An aspartate sits among leucines and valines on a helical face of the target, the YCII-related domain-containing protein from Acinetobacter, with an arginine one turn away. The binder is a 116-residue nanobody, numbered sequentially along its chain rather than by an antibody scheme. Every structure and every effect on binding here is computed, not measured.

Target sequence: MYIIQLQYQKPLEEVDVYLRDHVKWLKQQFECGHFIAAGRKDPVTGGVLFAKNMPLAELEEILKLDPFQAVAQYDITKLDVGLTHADFENLKGI

Starting nanobody: EVQLVESGGGLVQAGGSLGLSCSASGLTALFNSMGWYRQAPGKQREFVARIKWTGSINYADTVKGRFTISRDNAKNTVYLQMNSLKPEDTAVYYCSSVLGRDEEYWGQGTLVTVSS

Backbone model:
Amino acid sequence: MYIIQLQYQKPLEEVDVYLRDHVKWLKQQFECGHFIAAGRKDPVTGGVLFAKNMPLAELEEILKLDPFQAVAQYDITKLDVGLTHADFENLKGI
Amino acid sequence: EVQLVESGGGLVQAGGSLGLSCSASGLTALFNSMGWYRQAPGKQREFVARIKWTGSINYADTVKGRFTISRDNAKNTVYLQMNSLKPEDTAVYYCSSVLGRDEEYWGQGTLVTVSS
Repeated sequence: MYIIQLQYQKPLEEVDVYLRDHVKWLKQQFECGHFIAAGRKDPVTGGVLFAKNMPLAELEEILKLDPFQAVAQYDITKLDVGLTHADFENLKGI
Repeated sequence: EVQLVESGGGLVQAGGSLGLSCSASGLTALFNSMGWYRQAPGKQREFVARIKWTGSINYADTVKGRFTISRDNAKNTVYLQMNSLKPEDTAVYYCSSVLGRDEEYWGQGTLVTVSS
């Protein structure tokens, strides 16, 4: 799977301008099954997205459509989950 | 469909405490700001408390130090702990949720009555 870290590059007031459209984009990615989870960082410096395994070029095209491109930087990490708690074995191989 | 459902209203003696909750459905907790407003009979709806999606909290002057807003993002629920209640706190309390600047949703309200 991929871990995508968003780091806000603009004041939160400017990020707020894109929230509606960002949420719309997020919902679309969950509906089509590209994303596993999304979270807000604490403190609020950005967000984290979890995407299913796919070709990296495909993920990059999906992220280009995110309205938060105007206010954030993206850091993509490919994660191969090899060890889990028994209750979270469904994370392996995704 | 966005739905906001308040609970916890009721009758309480002056000086007492009461906790309100509001559960949201059809909304993402990541980016909504949530809050409480109240309306006493014959009065305009007034702001009580807000917790923004950024974590920033604001209170009306009339409730500062007595009321505490909090939220549970996993449950998409906002809470209002009301302490040192006064008869003038008697009102219908409405939950609100805002996404961005324009998309505002309201609950049906819960009645709080503070007896002297």

The aspartate is D16 and the arginine R20. In the starting model, the binder's W53 in CDR2 hydrogen bonds to D16, its L30 and F31 in CDR1 lie nearby, and CDR3 reaches target R20 and V23. Each design is compared with the template, the best sequence up to that point.

T28P/W53G/L99Y/G100E is predicted to be very damaging. The model cannot place this binder reliably. Glycine removes the indole that spans target Y8, V15, L19, R40 and V44, and E100 may bring negative charge near target D16, but no single replacement can be blamed.

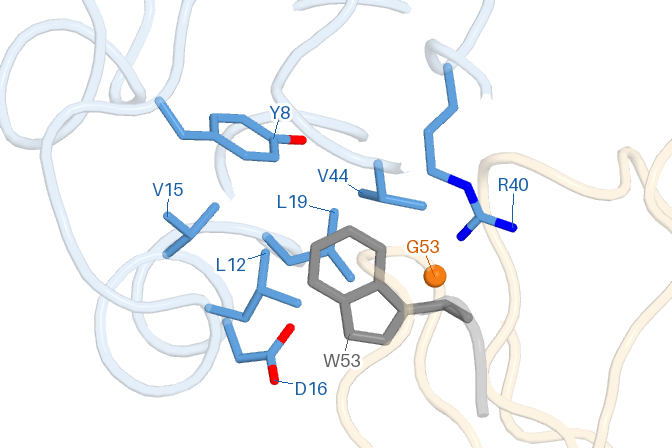
W53G with target Y8, D16, L19 and R40, showing the old side chain in gray, the new in orange and the target's residues in blue. In every panel, a dashed line is a polar contact in that particular model; only those that persist from model to model count as bonds in the text.

With F31L/I57T/L99P/E103D, predicted binding is much weaker. No dependable complex emerges. In the template, F31 touches target L19, H22, V23 and F68, L99 meets V23, and E103 pairs with R20. Proline may distort CDR3, and aspartate has a shorter reach than glutamate.

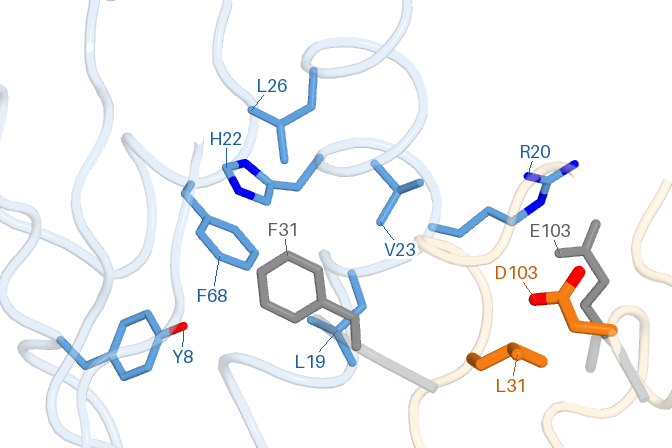
F31L and E103D, laid onto the template's pose, with target L19, R20, H22, V23 and F68.

T28F/F31L/T54W/R101V is computed to be highly favorable and becomes the template. Where T28 only grazed target V23, F28 rests against V23, L26, K27 and F30, while the smaller L31 retains only V23. W54 extends from target L12 to E13, D16 and V44, and V101 settles against D16 and V17, where arginine made little contact. The binder's K52 also gains a salt bridge to D16. Broader nonpolar burial probably explains the gain, though the credit is shared.

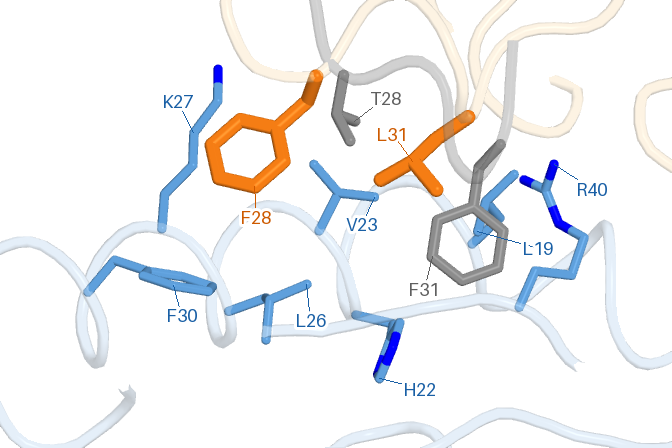
T28F and F31L with target V23, L26, K27 and F30.

F28T/L30S/W54T/V101E is predicted to be very harmful. The binder shifts: T28 loses the aromatic ring's contacts, S30 gives up a backbone hydrogen bond to target R40, T54 reaches only L12 and D16, and E101 moves to R20. A new salt bridge from binder E103 to target K27 apparently cannot offset the lost packing.

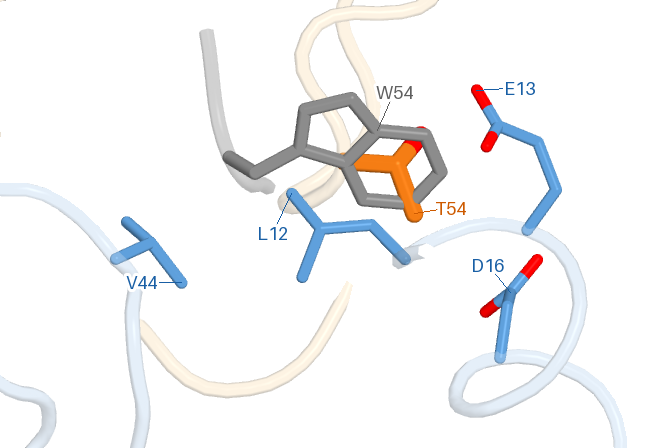
W54T with target L12, E13, D16 and V44.

Predicted binding is far weaker for W53Y/W54V. The model finds no convincing arrangement. These adjacent CDR2 tryptophans together cover the surface from target L12 to V44, so an aromatic ring at 53 with a small hydrophobe beside it seems insufficient.

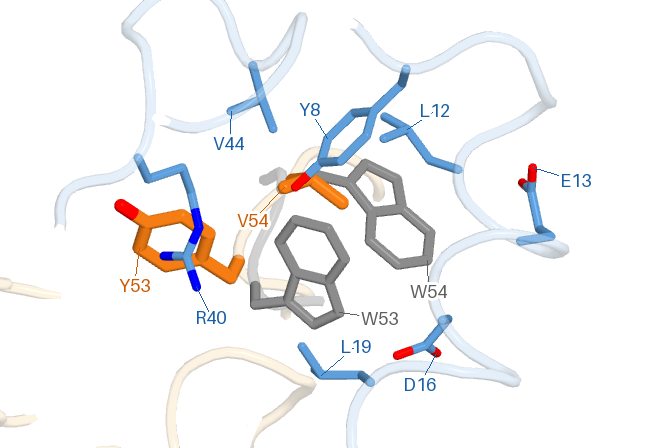
W53Y and W54V, superimposed on the template's pose, with target Y8, L12, D16, R40 and V44.

E103K is computed to be unfavorable. The CDR3 glutamate lies against target R20, whereas lysine makes no lasting contact, and binder V101 loses target V17. A positive charge plausibly fits poorly beside the arginine.

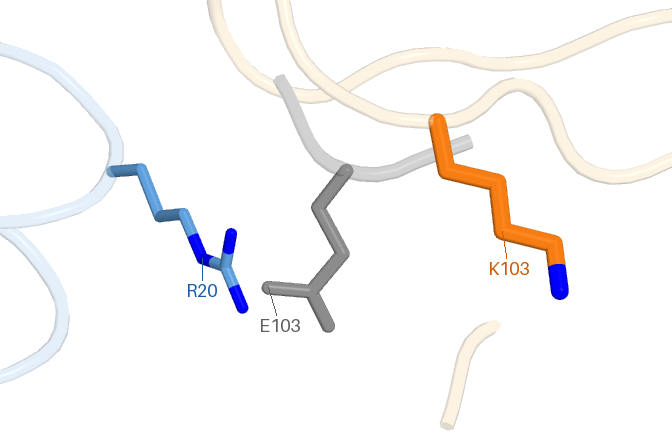
E103K with target R20.

V98L/E104R is predicted to be helpful and is carried forward. Neither CDR3 position touches the target consistently, before or after, so the contacts offer no explanation. An effect on loop shape or overall charge is possible.

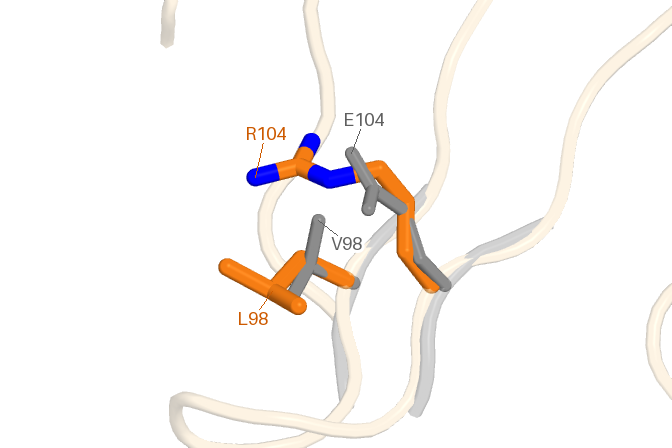
V98L and E104R, with no target residue close enough to draw.

L30W/W54F/L99W/D102R is predicted to be severely damaging. W30 adds contact with target A38 and G39, but F54 loses E13 and V44, and W99 loses L19 and R20. R102 turns a salt bridge with target R20 into a meeting of like charges, and binder V101 leaves D16 and V17. Repulsion and poorer fit may both contribute.

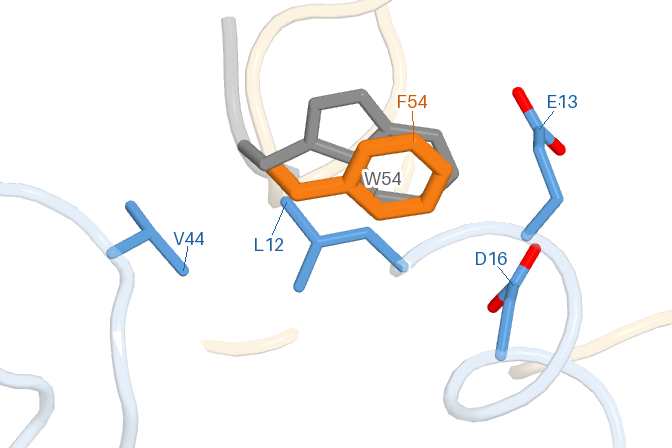
W54F with target L12, E13, D16 and V44.

K52D gives weaker predicted binding. In this template the CDR2 lysine only brushes target D16, and aspartate makes no regular contact. The likely cost is electrostatic, since the replacement adds an acid near an already acidic patch.

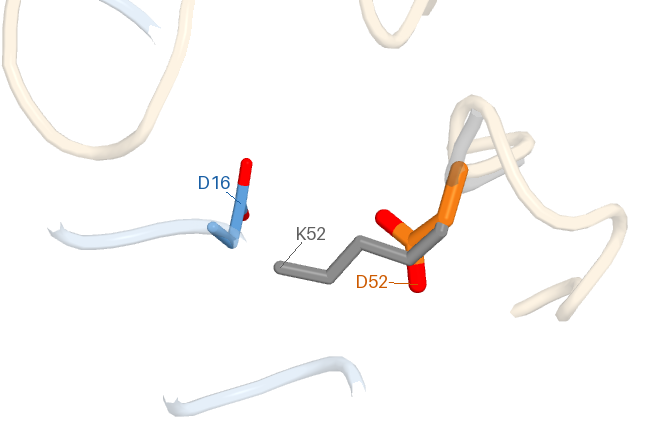
K52D with target D16.

F28L/L31G/W53P/D102E is computed to be strongly unfavorable. Its placement is too uncertain to read contacts from. It shrinks the groups against target V23, including L31, which now also holds R40 through a backbone hydrogen bond. Proline also removes the indole that bonds to target D16.

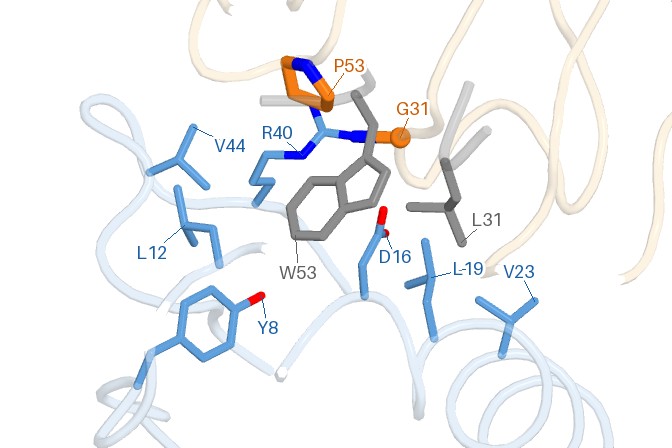
W53P and L31G with target Y8, D16, L19, V23 and R40.

For W54T/D102G, predicted binding is much weaker. T54 keeps only target L12, and G102 has no side chain to pair with R20. Binder V101 and E103 lose their contacts too, suggesting that CDR3 loosens as CDR2 gives up surface.

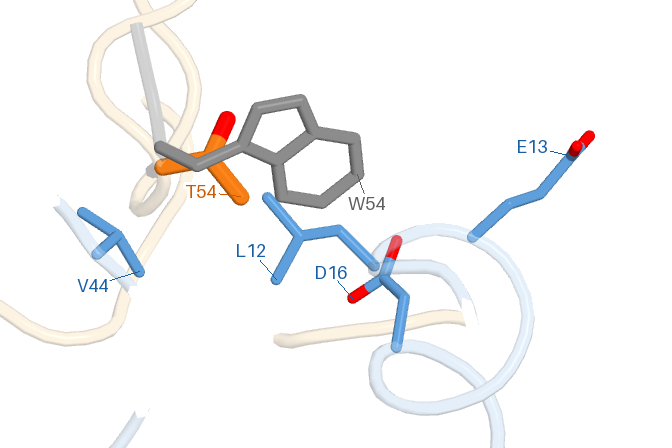
W54T with target L12, E13, D16 and V44.

D102Q is predicted to be advantageous and joins the template. The salt bridge to target R20 disappears, but glutamine lies along that arginine and hydrogen bonds to the backbone of V17. Its extra length and amide donor allow a bond that seems worth more here than the charge pair.

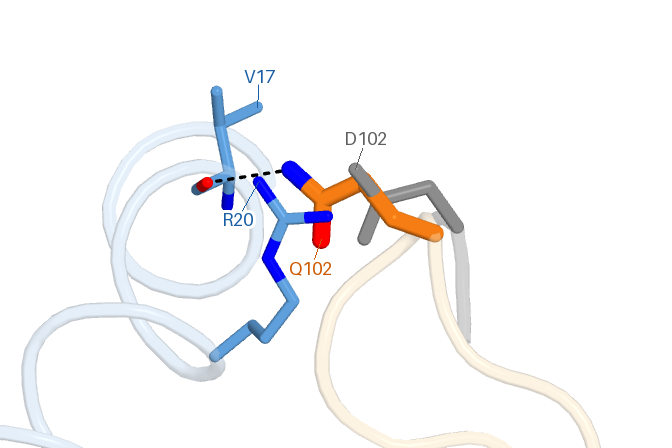
D102Q with target V17 and R20.

W53L/L99V is predicted to be highly damaging. No trustworthy pose results. Leucine cannot reproduce the indole's breadth or its hydrogen bond to target D16, and valine shortens a side chain that touches target L19, R20 and V23. Hydrophobicity alone appears inadequate for this pair.

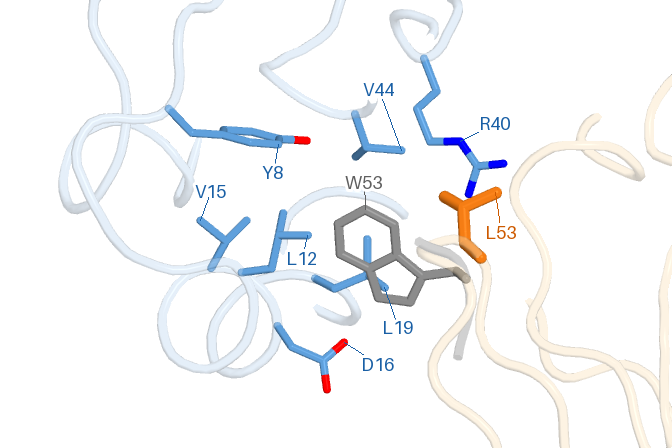
W53L with target Y8, V15, D16, L19, R40 and V44.

F28V/Q102D is computed to be unfavorable. V28 keeps target V23 but no longer reaches L26, K27 or F30, while D102 trades the bond to V17 for its former salt bridge with R20. Undoing the glutamine is already expected to cost something, so valine's share is unclear.

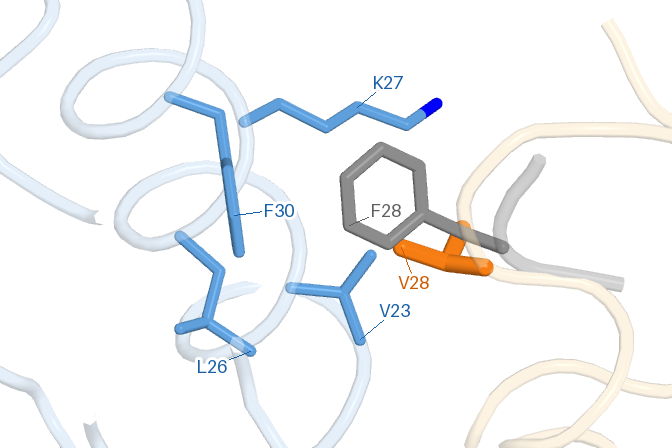
F28V with target V23, L26, K27 and F30.

V101P is predicted to be harmful. Proline touches target D16 and V17 just as valine does, so the contacts do not explain the loss. Its ring may constrain the CDR3 backbone awkwardly.

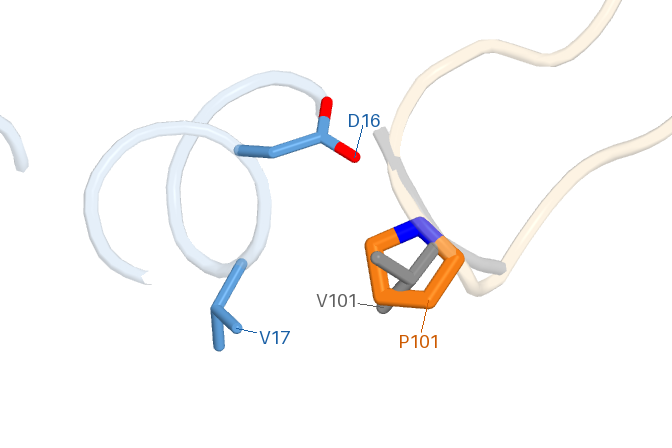
V101P with target D16 and V17.

Predicted binding is far weaker with F28N/W53Y/W54P/G100A. The model settles on no credible complex. All three large aromatic groups change at once, likely stripping cover from both ends of the site and obscuring any effect of alanine.

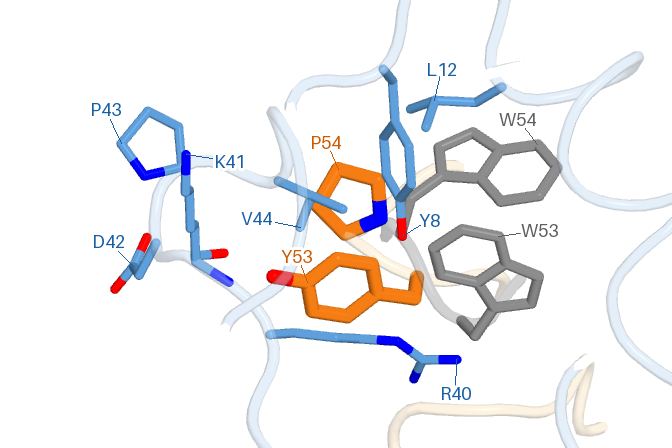
W53Y and W54P, overlaid on the template's pose, with target Y8, L12, R40 and V44.

F28T/Q102D is computed to be very unfavorable. Neither new residue holds a steady contact, whereas F28 covered target V23 through F30 and Q102 met V17 and R20. This design differs from the less harmful F28V/Q102D only at 28, where a hydroxyl replaces a methyl, which suggests that the patch prefers a nonpolar partner.

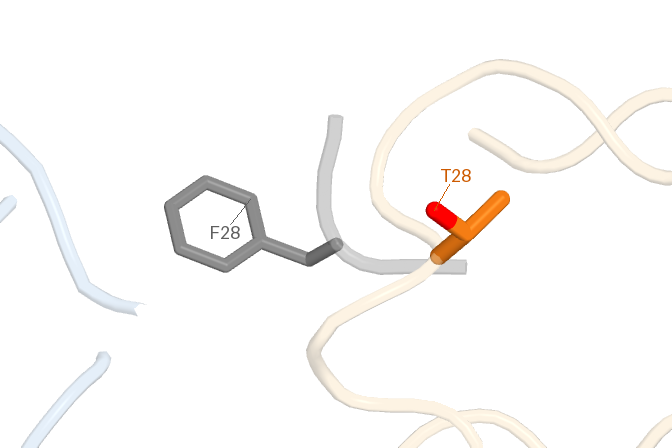
F28T, with the old binder laid onto the new pose and no target residue near enough to draw.

G100I is predicted to be severely harmful. This one CDR3 replacement leaves the model unable to dock the binder with confidence. Glycine skims target D16, L19 and R20, so a branched side chain may collide with the helix or prevent a turn that glycine permits.

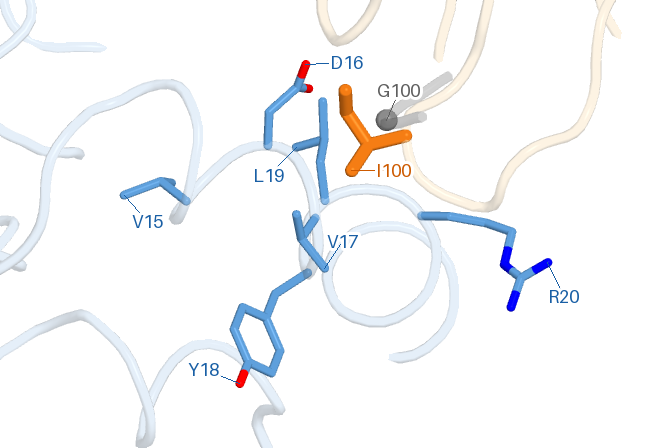
G100I, laid onto the template's pose, with target D16, V17, L19 and R20.

V101I is predicted to be tolerated, with no clear gain, so the template keeps valine. Isoleucine meets the same target residues, D16 and V17, and its extra carbon seems to add little.

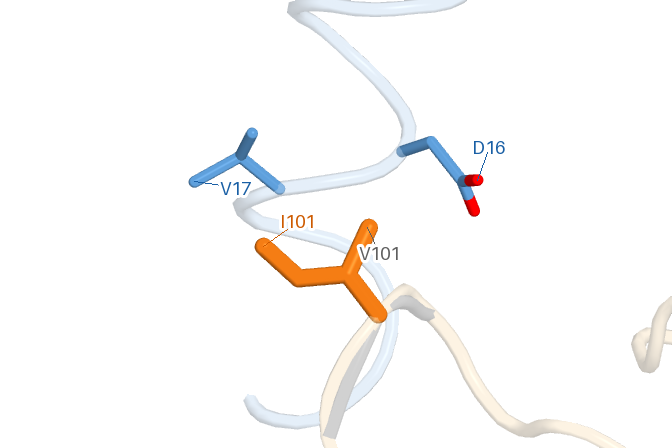
V101I with target D16 and V17.

The best design overall carries T28F/F31L/T54W/V98L/R101V/D102Q/E104R. Its modelled interface is confident, and its predicted binding is much stronger than that of the start.

Final nanobody: EVQLVESGGGLVQAGGSLGLSCSASGLFALLNSMGWYRQAPGKQREFVARIKWWGSINYADTVKGRFTISRDNAKNTVYLQMNSLKPEDTAVYYCSSLLGVQERYWGQGTLVTVSS

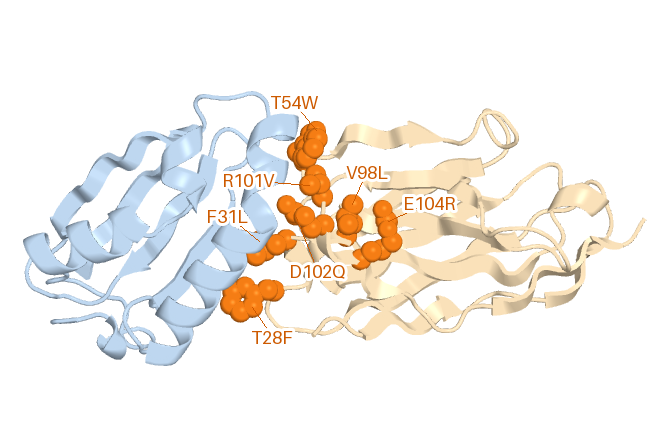
The final complex, with the target in pale blue, the binder in pale orange and side chains that differ from the start as orange spheres.

The predictions favor broad aromatic cover at both ends of this site: binder F28 against target V23, L26, K27 and F30, and binder W53 and W54 around target L12, D16 and V44, with W53 hydrogen bonding to D16. Neither tryptophan is tested alone, but every design that removes one fares much worse. Between the ends, the favored design uses leucines at 31 and 99 against target V23, with L31 also bonding to R40 through its backbone.

In CDR3, the predictions favor glycine at 100, valine or isoleucine at 101, and glutamine at 102 to meet target V17 and R20. L98 and R104 are favored as a pair, for reasons the contacts leave open. They disfavor a small polar residue at 28, a bulky branch at 100, proline at 101, and like charges near the target's own, whether aspartate at 52 beside D16 or lysine at 103 beside R20.